Biochemist: The target is a head-tail connector protein from Comamonadaceae: MITSLDLARRYCRASTSDDVLLTLLVEAAEGLAEKFLNRKVFADQVALDAALADGTAGDSPMVANAQFRAAVLEMVSDRYDKRGDQPTPAAMTRAERILWTDRVGLGV

The starting antibody Fv, numbered sequentially along each chain, is: VH: QVQLVQSGAEVKKPGSSVKVSCKASGGTSRNYYDSWVRQAPGQGLEWMGGIIPILGLTNYAQKFQGRVTITADESTSTAYMELSSLRSEDTAVYYCAREESPSGSGFYSREDVALIWGQGTTVTVSS VL: QSALTQPASVSASPGQSITISCTGTSSDNGGLGYVSWYQQHPGKAPKLLIFDNSKRPSGVSHRFSGSKSGNTASLTISGLQAEDEADYYCSSYDSSRNTVFGTGTKVTVL

The predicted pose of the binder on its target:
């Protein structure tokens, strides 16, 4: 997990009784963000370096930045507030805008 | 489907500027990336830069930094590329290309995302 | 950033298979980043054939396949047809995610 549970709790204004739910929401949102970026994302440089040495970093790895965590929190807060199975299209669109400059696209 | 229609051919004198437009129709998302690629006669493709219109964020190839300006008008769904201080080497066909973001669901395949090209705009720089 | 190196031309007879190489500057992981391939007929805009090294967009024939190993990518056209006569370009992203095109390959169907 890259985005801290404490940060997610504060962002959602949630209590610790929601920690199991928030963990699920953070992990799901991080997966969606990685899929959109077309990149594996690592919590820090140490984790990335280990994955490079192990051959598990993929073709365009990156270290998580503030934009990645902000996009994850956008999706987490939307699902937390609306109790949906997925982020709403509006929340996805906002998250994608945040992530776009780090995205590896279709070749142009 | 998205279609990109570019402005017409232009003949320019050295030292002048050209501004090529790229108008989109049929788009389903406000999240998209527009690129500009040129091709001199008998030569290969050359990336010039791109823009994320909703954010107004641009990226330019180093070769064109300082001479190229890429802009967009969301209200008309039109992107623009302006190249200044034209030289005969700038004679080329200029293409715009668009990659649209997913529909905001995050669940569709990348194989369904289209890269769409405009028809090209011929710019001729001669004295 | 230097253009990616491709052979200038390749030719073969209808029904044969050809492979076009694309070699270039290494990425952060010691090889090429994601590679795309484009087909361009004379007077037309390029058309995306392959992205993410080996994936085909919807509507692109399975006769086109892509692969990548280290600093070299390959496009293979199987069952060559007259309509495949065109110019082919690879592309990749540099470390700043700027696009770099290959030098281009003219395919002639004999």
């Amino acid at each position: 997990m890259i985005t801290s549970l404490d940060l997610a709790r504060r962002y959602c204004r949630a209590s610790t009784s929601d920690d199991v739910l928030l963990t699920l929401l953070v992990e799901a949102a991080e997966g969606l963000a990685e899929k959109f970026l077309n990149r594996k994302v690592f919590a820090d440089q140490v984790a990335l370096d280990a994955a490079l040495a192990d051959g598990t970093a993929g073709d365009s790895p990156m270290v998580a930045n503030a934009q990645f965590r902000a996009a994850v929190l956008e999706m987490v807060s939307d699902r937390y507030d609306k109790r949906g199975d997925q982020p709403t299209p509006a929340a996805m669109t906002r998250a994608e805008r945040i992530l776009w400059t780090d995205r590896v696209g279709l070749g142009v | 489907q998205v279609q990109l229609v570019q402005s017409g051919a232009e003949v320019k004198k050295p030292g002048s500027s050209v501004k090529v437009s790229c108008k989109a129709s049929g788009g389903t998302s406000r999240n998209y990336y527009d690129s500009w690629v040129r091709q001199a006669p008998g030569q290969g493709l050359e990336w010039m830069g791109g823009i994320i219109p909703i954010l107004g964020l641009t990226n330019y190839a180093q070769k064109f930094q300082g001479r190229v300006t890429i802009t967009a008008d969301e209200s008309t769904s039109t992107a623009y590329m302006e190249l200044s201080s034209l030289r005969s080497e700038d004679t080329a066909v200029y293409y715009c290309a668009r990659e649209e973001s997913p529909s905001g669901s995050g669940f569709y395949s990348r194989e369904d995302v289209a890269l769409i090209w405009g028809q090209g705009t011929t710019v001729t720089v001669s004295s | 950033q230097s253009a990616l190196t491709q052979p200038a031309s390749v030719s073969a007879s209808p029904g044969q298979s050809i492979t076009i190489s694309c070699t270039g500057t290494s990425s952060d992981n010691g090889g090429l980043g994601y590679v795309s391939w484009y087909q361009q007929h004379p007077g037309k805009a390029p058309k995306l054939l392959i992205f993410d090294n080996s994936k085909r967009p919807s509507g692109v024939s399975h006769r086109f396949s892509g692969s990548k190993s280290g600093n070299t990518a390959s496009l293979t056209i199987s069952g060559l047809q007259a309509e495949d006569e065109a110019d082919y370009y690879c592309s990749s992203y540099d470390s700043s995610r700027n696009t770099v095109f290959g030098t281009g390959t003219k395919v002639t169907v004999l």

Structural biologist: Every structure and binding change here is a computational prediction rather than an observation.

Biochemist: What does tyrosine in place of light Thr99 do?

Structural biologist: Predicted affinity decreases sharply. The threonine rests against the target's Val108, and with tyrosine no reliable pose emerges. The ring may be too bulky there.

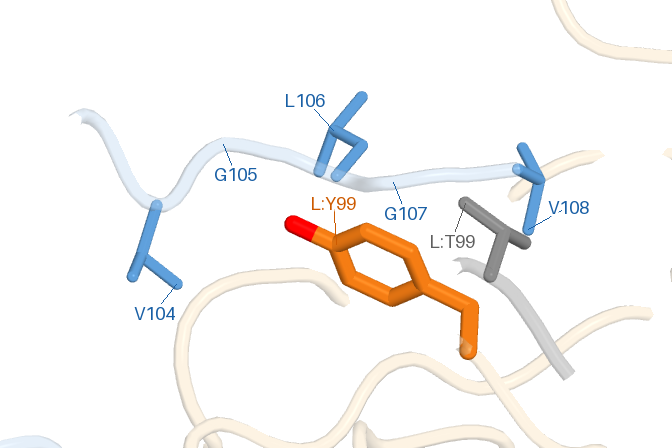
Tyrosine replacing light Thr99 near target Val104 to Val108, with the old side chain gray, the new orange and the target blue. Each close-up shows one of several predicted models, with close polar atoms joined by dashes; the text counts only contacts that most of the models share.

Biochemist: And methionine in place of heavy Ser101?

Structural biologist: Predicted affinity increases. Serine hydrogen-bonds to the target's Glu96 and touches Trp100. Methionine gives up that bond but lies against both Trp100 and Leu106, so nonpolar coverage seems worth more. This candidate becomes the template, the design that further edits build on.

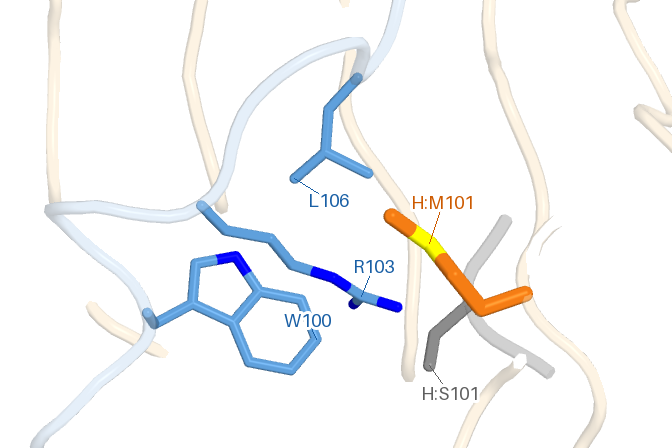
Methionine replacing heavy Ser101, with target Trp100, Arg103 and Leu106.

Biochemist: What about lysine in place of heavy Tyr33, with asparagine in place of light Leu32?

Structural biologist: The pair is predicted to be helpful. Lysine loses tyrosine's contacts with target Leu106 and Gly107 and only grazes Trp100. Light Asn32, where leucine had no stable contact, forms a backbone-to-backbone hydrogen bond with target Asp59, as does light Gly33. Light Asn29 also bonds to target Pro61's backbone. That loop may sit better, though neither edit can be credited alone. Both enter the template.

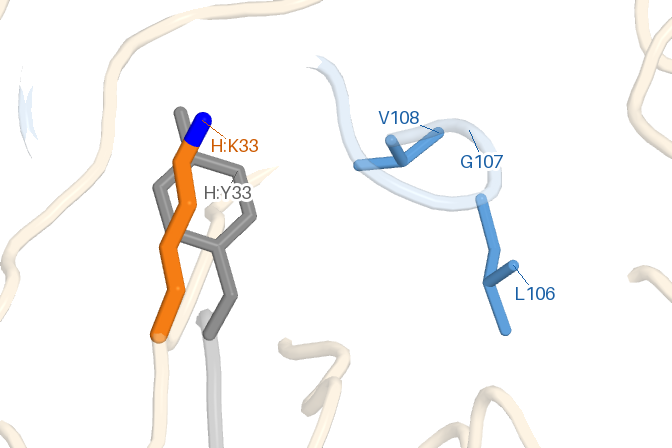
Lysine replacing heavy Tyr33, with target Leu106, Gly107 and Val108.

Biochemist: Suppose we put glutamine in place of heavy Met101 and isoleucine in place of light Gly30?

Structural biologist: Predicted affinity decreases. Glutamine adds a hydrogen bond to target Arg103 but loses the contact methionine now makes with Phe36. Isoleucine, like glycine, scarcely reaches the target, and light Asp28 loses its salt bridge to target Arg39. Either edit could be responsible, and the template stays.

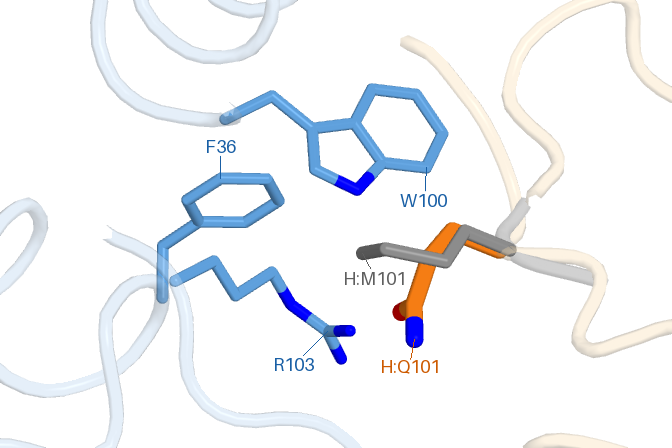
Glutamine replacing heavy Met101, with target Phe36, Trp100 and Arg103.

Biochemist: How about isoleucine in place of heavy Phe107, plus aspartate in place of light Asn29?

Structural biologist: That candidate is predicted to be very harmful. Phenylalanine's contact with target Leu32 disappears, as does asparagine's hold on Pro61. Aspartate's side chain cannot donate a hydrogen bond to a backbone carbonyl, which may contribute.

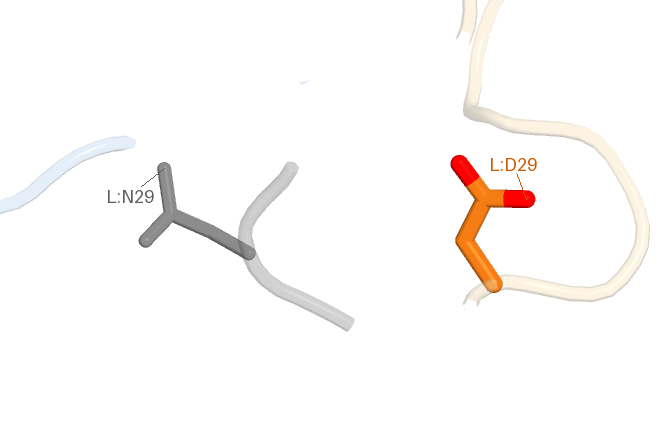
Aspartate replacing light Asn29, with no target residue near enough to draw.

Biochemist: Glycine in place of heavy Asp112?

Structural biologist: Predicted affinity decreases greatly. Neither residue has a lasting target contact, so direct contacts don't explain it. Glycine may loosen the third heavy-chain loop. Elsewhere, both light-chain backbone bonds to target Asp59 vanish, although other bonds form.

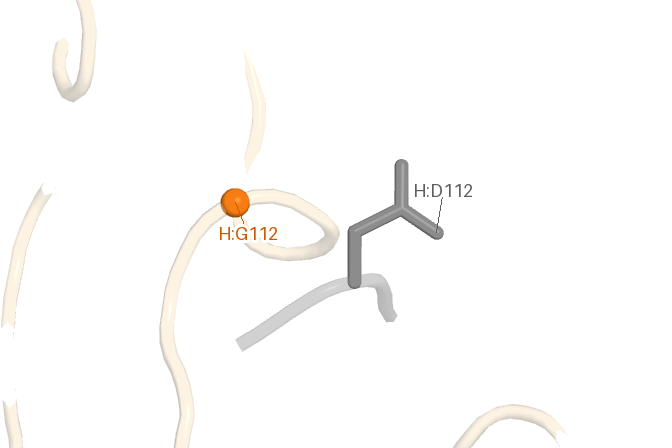
Glycine replacing heavy Asp112, with no target residue within drawing range.

Biochemist: What happens with asparagine in place of heavy Leu55?

Structural biologist: The edit is predicted to be strongly harmful. Leucine nestles against target Arg97 and Trp100, whereas asparagine only brushes them, and the pose shifts. A polar amide is probably a poor partner for tryptophan's ring and arginine's hydrocarbon stem.

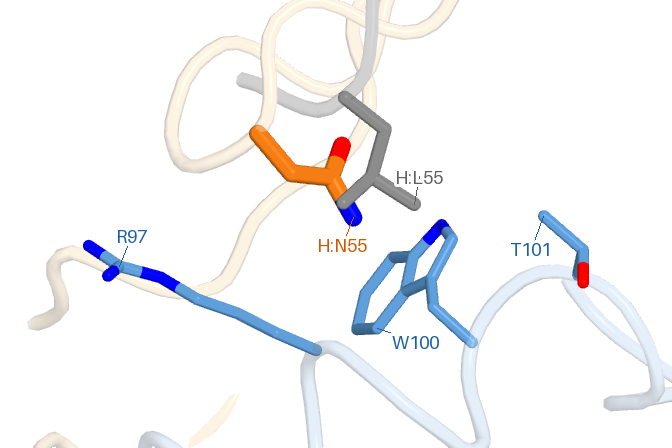
Asparagine replacing heavy Leu55, with target Arg97, Trp100 and Thr101.

Biochemist: And valine in place of heavy Asn31?

Structural biologist: Here predicted affinity decreases. Both residues lean on target Trp100, and heavy Phe107 even gains contacts, so the contacts leave this loss unexplained.

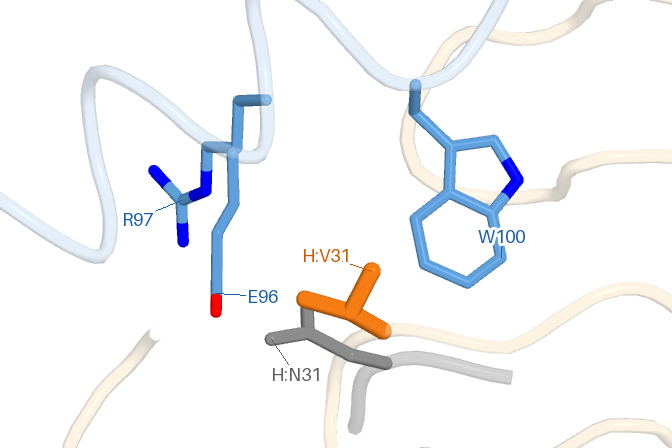
Valine replacing heavy Asn31, with target Glu96, Arg97 and Trp100.

Biochemist: How does serine in place of light Asn53 fare?

Structural biologist: There is a large decrease in predicted affinity. Asparagine hydrogen-bonds to target Asp59, while serine hardly meets it. Serine can donate such a bond too, but is probably too short here.

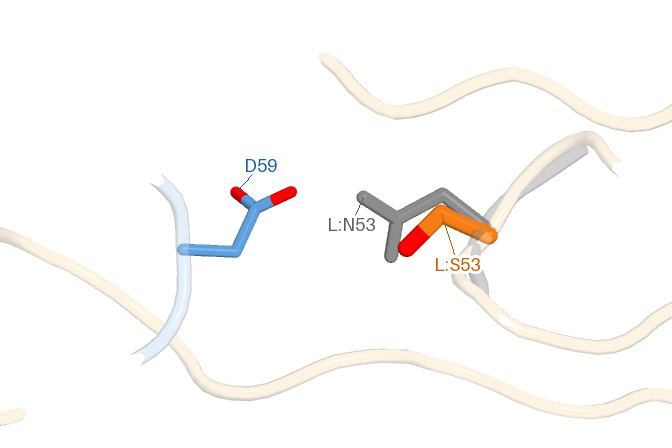
Serine replacing light Asn53, with target Asp59.

Biochemist: What of tryptophan in place of heavy Leu115?

Structural biologist: It is predicted to be very harmful. Leucine touches the target's terminal Val108; tryptophan meets Leu106 and Gly107 instead, and heavy Glu99 loses its bond to target Leu106's backbone. The big ring seems to disturb how the target's tail sits.

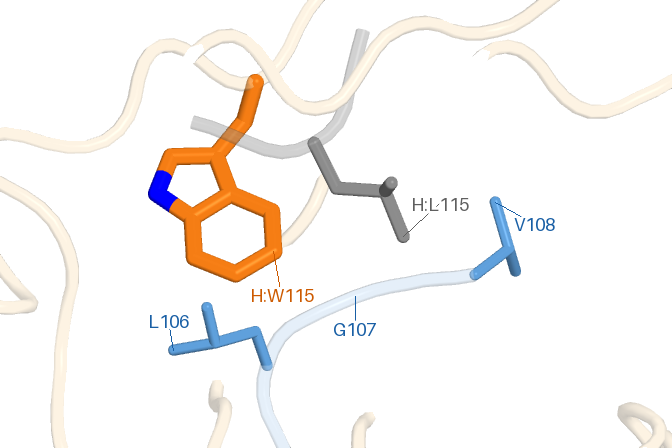
Tryptophan replacing heavy Leu115, with target Leu106, Gly107 and Val108.

Biochemist: Take valine in place of heavy Asn31 together with tyrosine in place of heavy Gly106.

Structural biologist: Predicted affinity decreases. Valine keeps the contact with target Trp100. Glycine only skims target Met92, while tyrosine reaches Gln86 and Pro87. Valine alone is already unfavorable, and those new contacts don't rescue it.

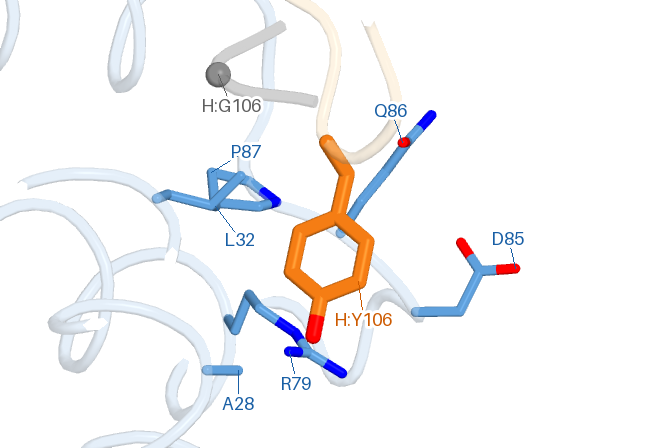
Tyrosine replacing heavy Gly106, with target residues including Gln86 and Pro87.

Biochemist: And asparagine in place of heavy Leu55 alongside lysine in place of light Ser54?

Structural biologist: Predicted affinity decreases steeply. Leucine's contacts with target Arg97 and Trp100 are gone, and the pose moves. Neither serine nor lysine holds the target. The asparagine could account for this, given its effect alone.

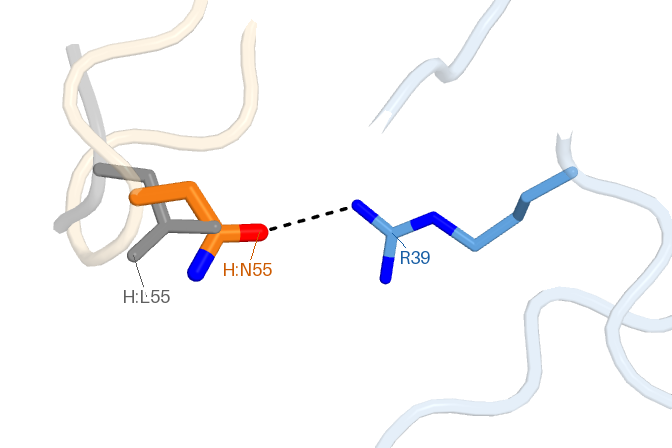
Asparagine replacing heavy Leu55, with target Arg39.

Biochemist: What does isoleucine in place of heavy Ala97 bring?

Structural biologist: A large decrease in predicted affinity. Isoleucine presses on target Val108, which alanine only grazes, but heavy Arg110 loses its bond to target Gly105's backbone. The extra bulk may crowd the tail.

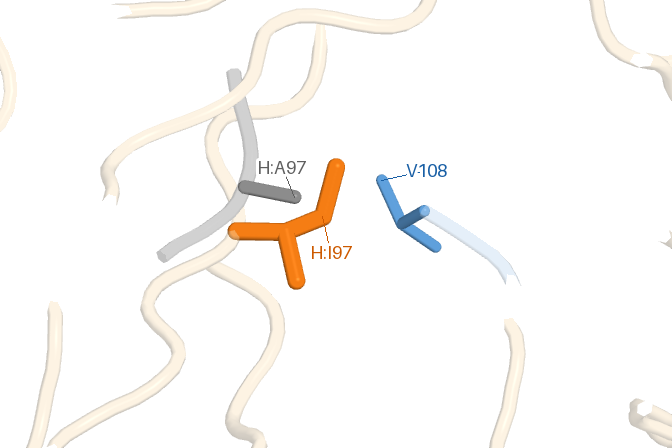
Isoleucine replacing heavy Ala97, with target Val108.

Biochemist: And leucine in place of heavy Phe107, with glutamate in place of heavy Tyr108?

Structural biologist: Together they are predicted to be highly harmful. Leucine loses phenylalanine's contact with target Leu32 and just brushes Gln86. Tyrosine lightly touches target Lys35 and Arg103, yet glutamate engages neither, despite its complementary charge. The two effects can't be separated.

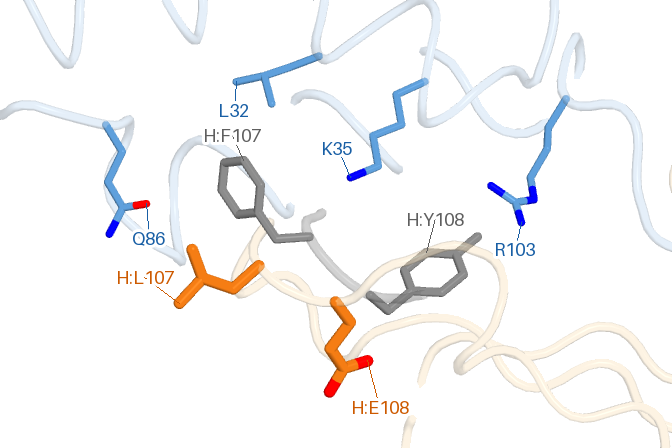
Leucine replacing heavy Phe107 and glutamate replacing heavy Tyr108, with target Leu32, Lys35, Gln86 and Arg103.

Biochemist: Which candidate is best overall?

Structural biologist: The template carrying heavy Met101, heavy Lys33 and light Asn32. Its predicted affinity is far above the start's, with moderate confidence in the modelled interface. Its sequence is: VH: QVQLVQSGAEVKKPGSSVKVSCKASGGTSRNYKDSWVRQAPGQGLEWMGGIIPILGLTNYAQKFQGRVTITADESTSTAYMELSSLRSEDTAVYYCAREEMPSGSGFYSREDVALIWGQGTTVTVSS VL: QSALTQPASVSASPGQSITISCTGTSSDNGGNGYVSWYQQHPGKAPKLLIFDNSKRPSGVSHRFSGSKSGNTASLTISGLQAEDEADYYCSSYDSSRNTVFGTGTKVTVL

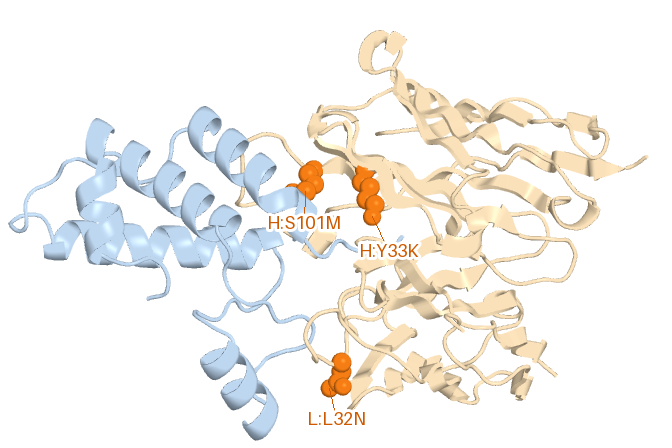
The final complex, with the target pale blue, the binder pale orange and the changed side chains as orange spheres.

Biochemist: So what does this target want from a binder?

Structural biologist: The predictions favor nonpolar side chains around the target's Trp100: heavy Leu55, which also meets Arg97, and heavy Met101, which also meets Phe36. Heavy Phe107 against target Leu32 looks worth keeping, though it is only ever changed alongside other edits.

The target's tail, Gly105 to Val108, appears to need room. That favors modest side chains at heavy Ala97, heavy Leu115 and light Thr99, with heavy Glu99 and Arg110 bonding to the tail's backbone.

Around target Asp59 and Pro61, the predictions favor hydrogen-bonding partners: the side chains of light Asn53 and Asn29, and the backbone of light Asn32 and Gly33. Salt bridges join light Lys68 to target Asp59, and light Asp28 to target Arg39.

They argue against adding bulk beside the tail, making heavy Leu55 polar, shortening light Asn53, or assuming that heavy Asp112 is dispensable because it lacks a steady target contact.